# Designing a minibinder for a fungal TUDOR domain

The target surface covered by this binder combines a loop of mostly small residues with strands bearing arginine, lysine and tyrosine. It belongs to the hypervirulence associated protein TUDOR domain-containing protein from Dikarya, and the sequence here may be just one of its domains.

Target sequence: MAPAYKVGDTVRYKPVGGPDSNTSESVGTIKSVLTEPGNQAGRNVDASEDDPRYEIENNNTGKTSTIYESNILGKA

Starting binder, 70 residues: SNRARAEKVAERVFLKAVALQRQQVRLQGSSAATKKRIGKEVRRVIRRDMAGQSAEARQDVLDAFNNQPW

The two are predicted to dock like this:
Amino acid sequence: MAPAYKVGDTVRYKPVGGPDSNTSESVGTIKSVLTEPGNQAGRNVDASEDDPRYEIENNNTGKTSTIYESNILGKA
Amino acid sequence: SNRARAEKVAERVFLKAVALQRQQVRLQGSSAATKKRIGKEVRRVIRRDMAGQSAEARQDVLDAFNNQPW
Repeated sequence: MAPAYKVGDTVRYKPVGGPDSNTSESVGTIKSVLTEPGNQAGRNVDASEDDPRYEIENNNTGKTSTIYESNILGKA
Repeated sequence: SNRARAEKVAERVFLKAVALQRQQVRLQGSSAATKKRIGKEVRRVIRRDMAGQSAEARQDVLDAFNNQPW
């Protein structure tokens, strides 16, 4: 599957638990996209065309995380 | 699915960690030194509770906890 989002998109996401979880929603800006294993947010992570990962800078805190596409709820 | 099960474990561990931190700050105070000590203890709990999960999943929960606005 091609990645659904691109660098510069502002997205709503849940860092943990998937989209239906009771965890809090965050908003952030995509800084990079991985479709194969690589480095994001200062660590090595797995990724594939079927499970892309996104480096996201949180708009409220400025902190960066690496998030699977399934945890992104949509564009903000 | 395996993804959905892993996500439910991560959700439970993360929500417990957030609740534990809130409780400890309420009991011990919110100074920078106290929050640092509480954070170290909560991260130990996260690592314990995620011991049956992949290292990547465990680090995802730790990163989410560390990135919370506290």

All structures and binding effects here are computed, not measured, and may be mistaken.

The binder meets the target through helices 1 and 3. Every replacement is made in the binder, and each mutant is compared with the parent sequence, meaning the best design so far.

## Glu56Phe

Problem: Glu56, in helix 3, forms a salt bridge with target Arg53 and hydrogen bonds with target Tyr68 and the Asp46 backbone. What does phenylalanine do here?

Solution: Predicted affinity falls. Phe56 rests against target Asn44 and Val45 and makes a backbone hydrogen bond to Arg43, which probably cannot make up for the lost polar contacts.

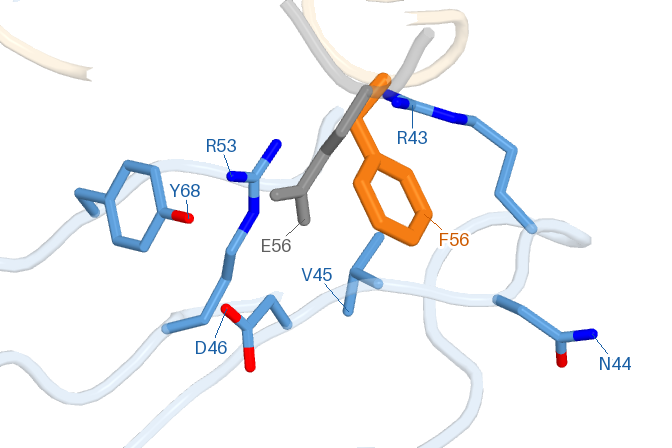
Glu56Phe, with the old side chain in gray, the new in orange, and target residues including Val45, Arg53 and Tyr68 in blue. Dashes in these pictures mark polar contacts in a single prediction; a bond that most other predictions lack is treated as absent in the text.

## Glu11Tyr + Phe14Val

Problem: In helix 1, Glu11 touches target Ser21 and hydrogen-bonds to the Asn22 backbone, while Phe14 covers target Val16 and Thr23. What if the first grows and the second shrinks?

Solution: The mutant is far less likely to bind, by the model, and cannot be placed reliably. Crowding at 11 or lost packing at 14 could be responsible.

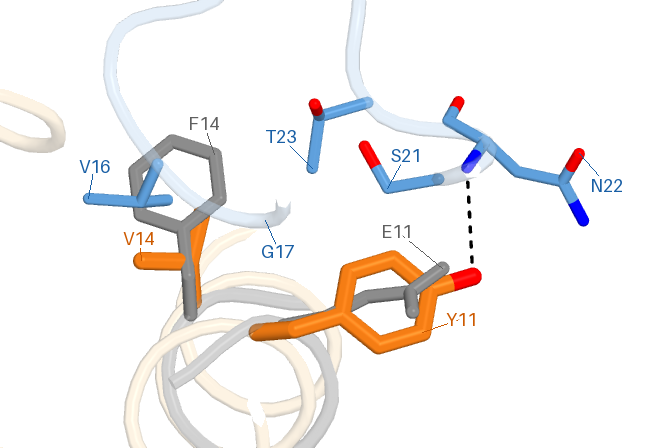
Glu11Tyr + Phe14Val beside target Val16, Ser21, Asn22 and Thr23.

## Arg3Met + Asn67Ser

Problem: Arg3, in helix 1, pairs with target Asp51 and hydrogen-bonds to Ser70. Asn67, in helix 3, touches target Lys63 and bonds to the Thr64 backbone. How do methionine and serine compare?

Solution: Predicted affinity holds about level, and the parent sequence stays. Met3 has no stable partner, but the Ser67 backbone bonds to target Asn58 and Thr61. New packing elsewhere, against target Pro15 and Thr61, may offset the losses.

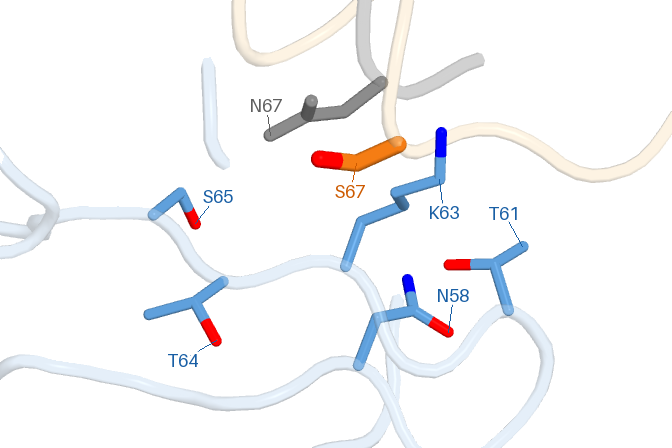
Asn67Ser with target Asn58, Thr61, Lys63 and Thr64.

## Arg3Gln + Asn67Ile

Problem: What if Arg3, the partner of target Asp51, becomes glutamine, while Asn67, beside target Lys63 and Thr64, becomes isoleucine?

Solution: This mutant is inferior by the score. Ile67 nestles among target Tyr13, Pro15, Asn58 and Lys63, but Gln3 makes no lasting contact, and binder Glu7 and Glu56 each lose one. The added packing apparently fails to compensate.

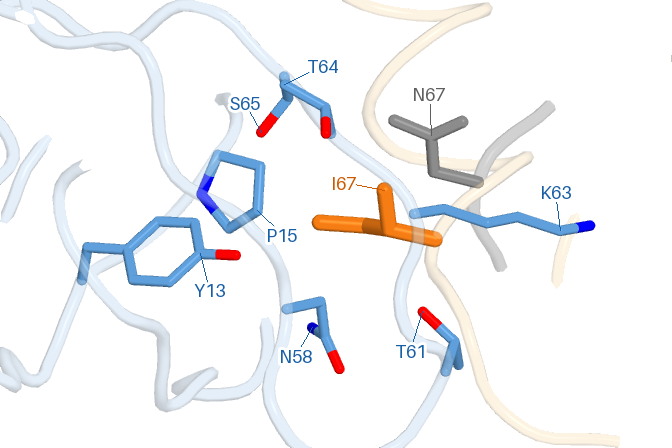
Asn67Ile with target Tyr13, Pro15, Asn58 and Lys63.

## Asp63Tyr

Problem: Asp63, in helix 3, forms a salt bridge with target Arg43. How does tyrosine fare there?

Solution: Predicted affinity falls sharply, and no dependable binding arrangement emerges. The arginine probably needs a compact, negative partner, and tyrosine is bulky and neutral.

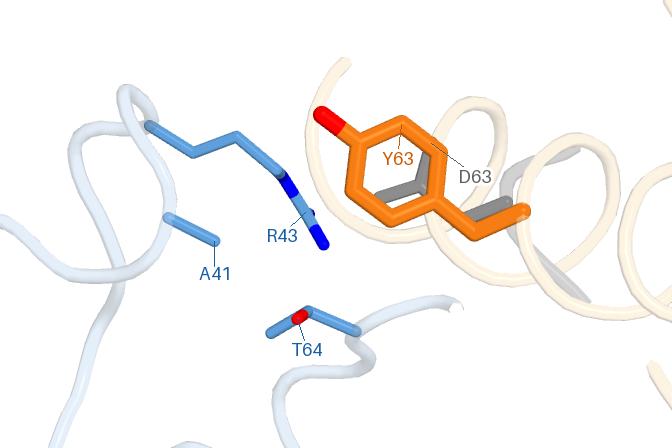
Asp63Tyr near target Ala41, Arg43 and Thr64.

## Asp60Thr

Problem: Asp60, in helix 3, forms salt bridges with both target Arg43 and Arg53. What follows from placing threonine here?

Solution: By the model, binding is less likely. Thr60 only grazes target Pro15 and Val16, and binder Glu56 loses its hydrogen bonds. Removing the charge between the arginines seems to loosen the whole patch.

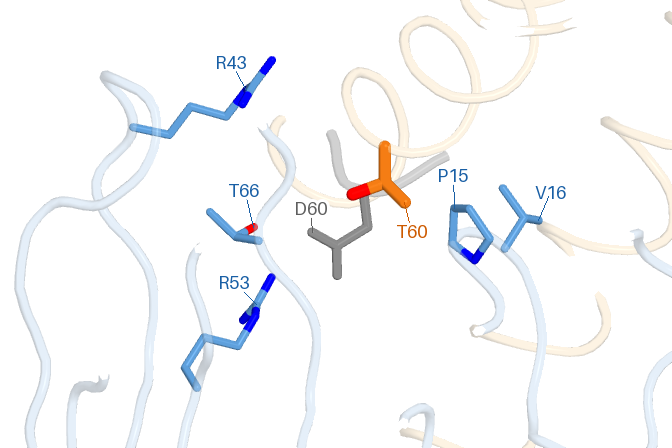
Asp60Thr with target Pro15, Val16, Arg43 and Arg53.

## Phe14Ile + Asp60Leu

Problem: Phe14 lies against target Val16 and Thr23, and Asp60 joins the two target arginines. What happens with branched hydrocarbon side chains at both sites?

Solution: The result is far inferior by the score, with no trustworthy placement. Leucine cannot form the salt bridges, which likely contributes, and losing the aromatic ring may add to the cost.

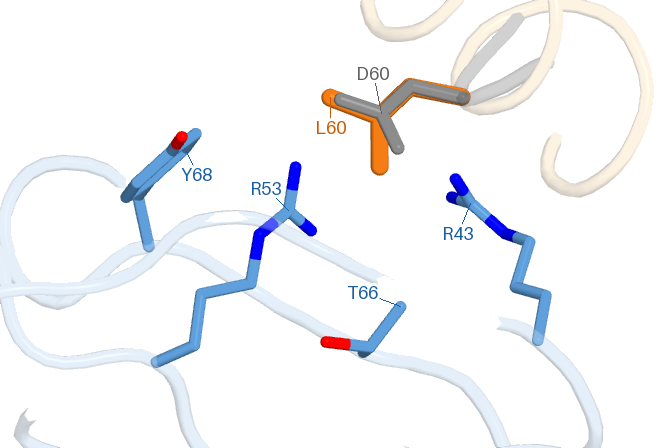
Asp60Leu, with the mutant overlaid on the parent's pose, near target Arg43 and Arg53.

## Glu56Lys

Problem: Glu56 engages target Asp46, Arg53 and Tyr68. What does reversing its charge do?

Solution: Predicted affinity drops. Lys56 loses all three contacts and merely brushes target Arg43. Its amine cannot accept hydrogen bonds when charged, and the nearby arginines may repel it.

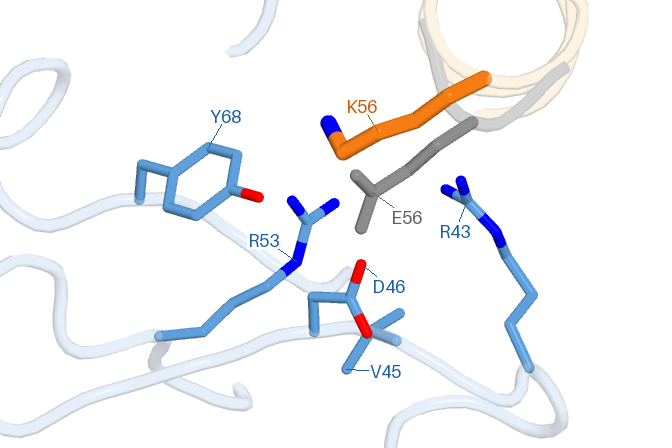
Glu56Lys with target Arg43, Asp46, Arg53 and Tyr68.

## Glu11Leu

Problem: Glu11 meets target Ser21 and the Asn22 backbone. How does leucine suit this loop?

Solution: Binding becomes much less likely, by the model, and the binder's position is uncertain. Since this replacement comes alone, it suggests that the loop needs a polar, hydrogen-bonding partner at position 11.

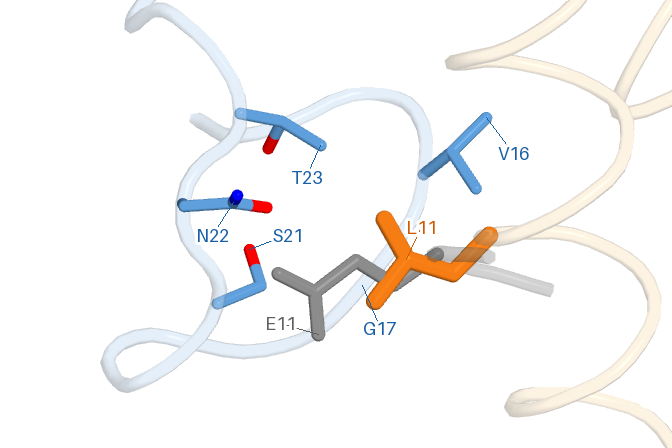
Glu11Leu beside target Ser21, Asn22 and Thr23.

## Thr34Val + Gln59Leu

Problem: Thr34, in helix 2, has no regular target contact, while Gln59, in helix 3, leans on target Arg43. What if both become nonpolar?

Solution: Predicted affinity rises, and this becomes the parent sequence. Leu59 still lies against target Arg43, perhaps suiting the hydrocarbon part of that side chain. Val34 stays off the interface, though an indirect contribution is possible.

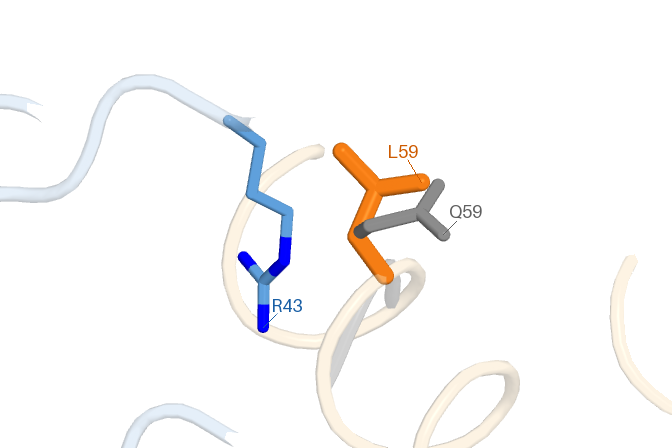
Gln59Leu beside target Arg43.

## Ala10Lys + Gln21Phe

Problem: In helix 1, Ala10 scarcely reaches target Val16, and Gln21 has no settled target partner. What do larger side chains bring?

Solution: The mutant is superior by the score, and both replacements carry forward. Lys10 presses against target Val16, plausibly through its long carbon chain, while Phe21 remains unengaged. Their separate effects are unknown.

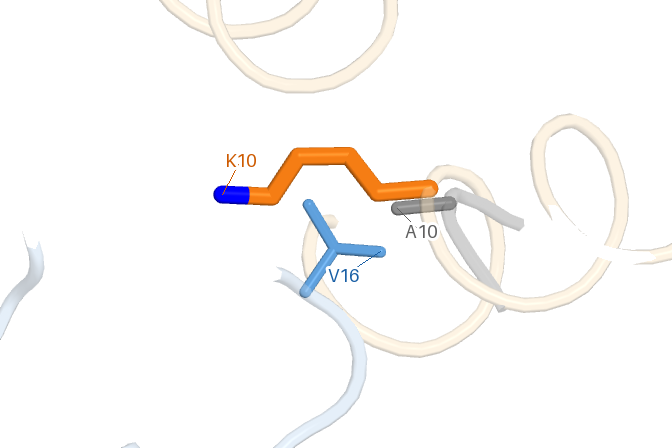
Ala10Lys beside target Val16.

## Glu56Asp

Problem: Glu56 now touches target Val45 as well as Asp46, Arg53 and Tyr68. What if it keeps its charge but is one carbon shorter?

Solution: Predicted affinity falls. Asp56 pairs with both target arginines but misses Tyr68, and binder Asn67 loses its bond to target Thr64. Reach may therefore matter more here than an extra salt bridge.

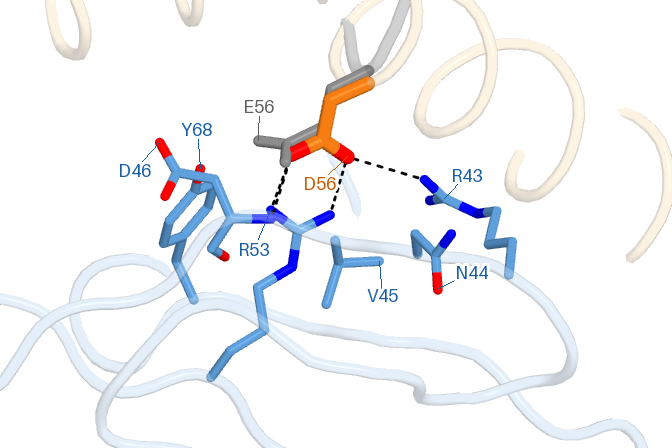
Glu56Asp with target Arg43, Arg53 and Tyr68.

## Val61Phe + Pro69Thr

Problem: Val61, in helix 3, skims target Val16, and Pro69, in the following loop, skims target Thr61. How do phenylalanine and threonine perform?

Solution: By the score, they are far inferior. Phe61 settles against target Val16 while binder Lys10 loses that contact, and Thr69 remains marginal. Binder Arg3 and Glu7 also lose contacts, so the ring may be crowding helix 1, though removing proline could matter too.

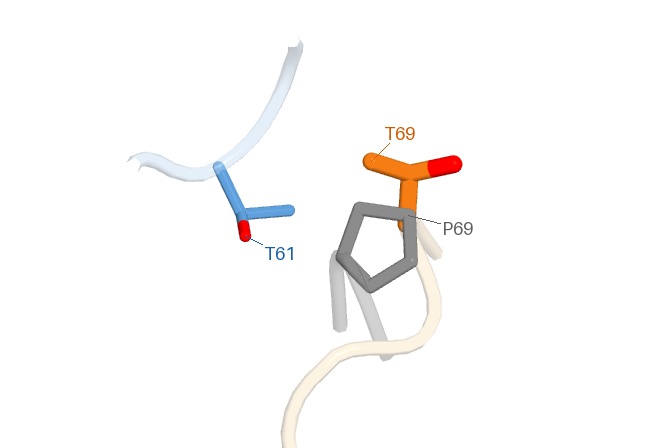
Pro69Thr near target Thr61.

## Arg37Lys + Asn67Met

Problem: Arg37, in helix 2, lacks a consistent target contact, while Asn67 meets target Lys63 and the Thr64 backbone. What do lysine and methionine change?

Solution: Predicted affinity falls steeply. Lys37 stays uninvolved, and Met67 still touches target Lys63 but gives up the hydrogen bond. Binder Glu7 also loses its hold on target Gly17 and Asn71. These losses may contribute, but do not clearly explain so large a fall.

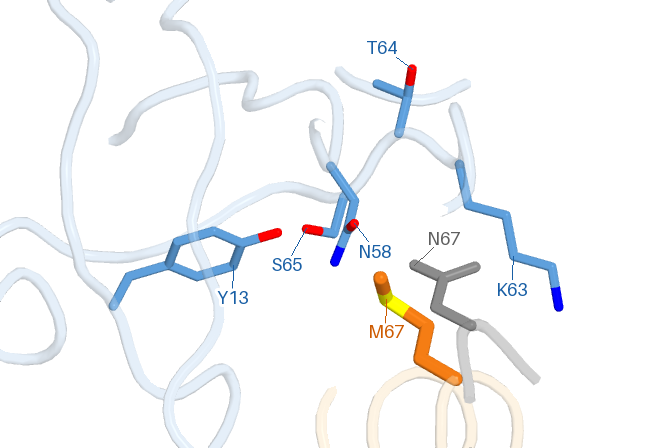
Asn67Met with target Lys63 and Thr64.

## Glu11Asp + Asn66His

Problem: Glu11 contacts target Ser21 and Asn22, and Asn66, in helix 3, bonds through its backbone to target Lys63. What comes of aspartate and histidine?

Solution: The mutant is about as likely to bind, by the model, and is not adopted. Asp11 hydrogen-bonds to target Ser21 and Thr23, apparently an adequate substitute. His66 keeps the backbone bond, which needs no particular side chain.

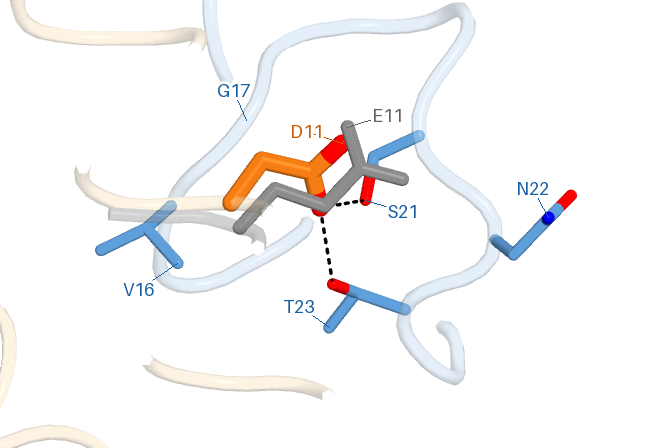
Glu11Asp with target Gly17, Ser21 and Thr23.

## Glu11Asp + Glu56Gln

Problem: Glu11 bonds to the target Asn22 backbone, and Glu56 pairs with target Arg53. What if the first is shortened and the second made neutral?

Solution: The pair is inferior by the score. Asp11 again bonds to target Ser21 and Thr23. Gln56 keeps the contacts with target Val45, Asp46 and Tyr68 but lacks the salt bridge, a possible cost in this setting.

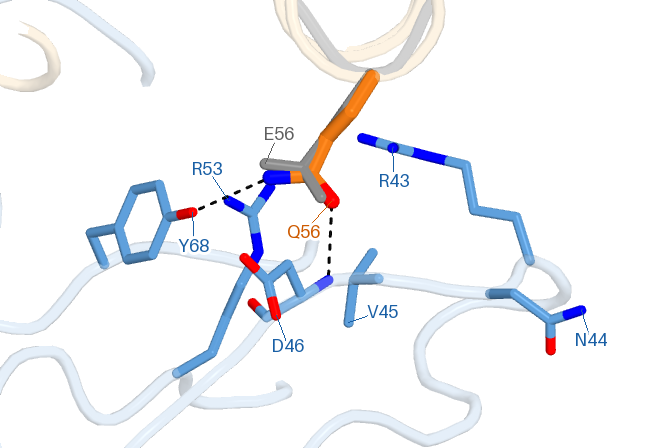
Glu56Gln with target Val45, Asp46, Arg53 and Tyr68.

## Leu59Val + Asp60Asn

Problem: Leu59 rests on target Arg43, and Asp60 pairs with target Arg43 and Arg53. How do a shorter branch and a neutral amide compare?

Solution: There is a large fall in predicted affinity. The binder shifts, bringing Val59 to target Lys63 and Asn60 to target Pro15. As with threonine at 60, the missing charge probably weakens the anchor to the arginines; valine may also suit the helix less well.

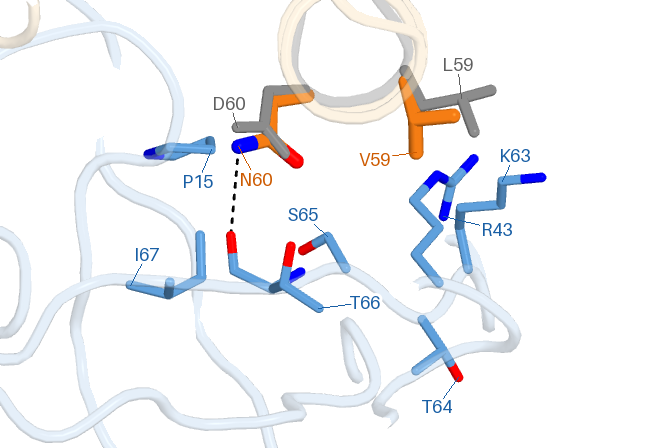
Leu59Val + Asp60Asn, with the old binder overlaid on the new pose, near target Pro15, Arg43 and Lys63.

## Ala55Lys + Glu56Gln + Ala57Asn

Problem: Glu56 contacts target Val45, Asp46, Arg53 and Tyr68, while the alanines flanking it in helix 3 have no stable partners. What happens when all three change?

Solution: This mutant is more likely to bind, by the model, and becomes the parent sequence. Gln56 retains everything but the salt bridge, and neither Lys55 nor Asn57 engages the target. The contacts do not explain the gain. Since Glu56Gln also appears in an inferior mutant, its context seems to matter.

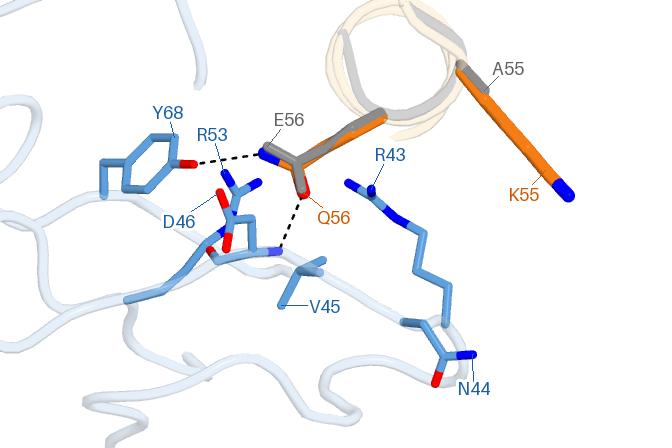
Ala55Lys + Glu56Gln with target Val45, Asp46, Arg53 and Tyr68.

## Ala6Gln

Problem: Ala6, in helix 1, makes no sustained contact with the target. What is the effect of glutamine?

Solution: Predicted affinity rises, and the replacement is kept. Gln6 finds no target partner either, but binder Phe14 now also reaches target Pro15. The benefit may be indirect, through a small adjustment of helix 1.

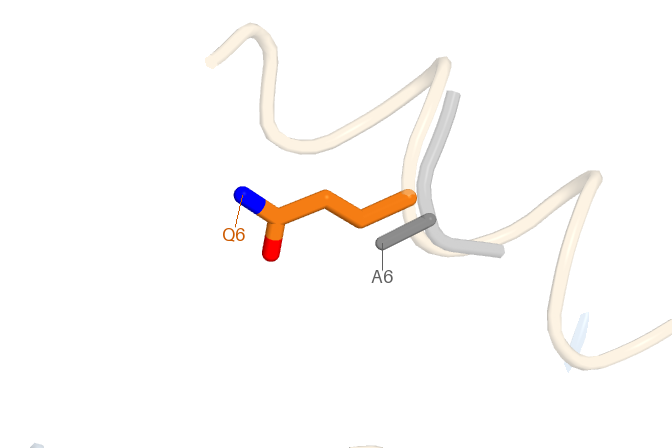
Ala6Gln, with no target residue near enough to be drawn.

## The resulting design

The best design carries Ala6Gln + Ala10Lys + Gln21Phe + Thr34Val + Ala55Lys + Glu56Gln + Ala57Asn + Gln59Leu. It is far superior to the starting binder by the score, and its interface is predicted with confidence.

Final sequence: SNRARQEKVKERVFLKAVALFRQQVRLQGSSAAVKKRIGKEVRRVIRRDMAGQSKQNRLDVLDAFNNQPW

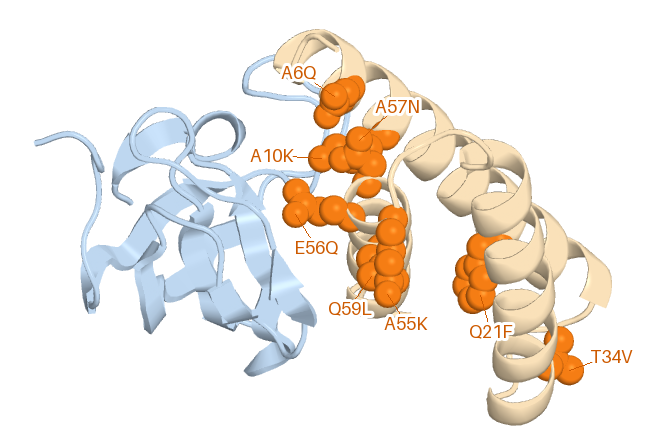
The final complex, with the target in pale blue, the binder in pale orange, and side chains that differ from the start as orange spheres.

## What this target wants

On binder helix 3, the predictions favor aspartates at 60 and 63 facing the target's Arg43 and Arg53 patch, with leucine at 59 alongside. Position 56 does best with a polar side chain long enough to hydrogen-bond to both target Tyr68 and the Asp46 backbone: glutamate, or glutamine when flanked by binder Lys55 and Asn57. Position 67 appears to prefer a small polar residue such as asparagine.

On helix 1, they favor an acidic hydrogen-bond acceptor at 11 for the target loop around Ser21, and keeping phenylalanine at 14 over target Pro15, Val16 and Thr23. Lysine at 10 adds packing nearby. Positions outside the interface, such as 6, can also raise predicted affinity.

The predictions argue against removing the charge at 60 or 63, placing leucine at 11, or using phenylalanine, lysine or aspartate at 56. On the weaker evidence of paired replacements, they also discourage smaller side chains at 14, a bulky ring at 61 and hydrophobic residues at 67.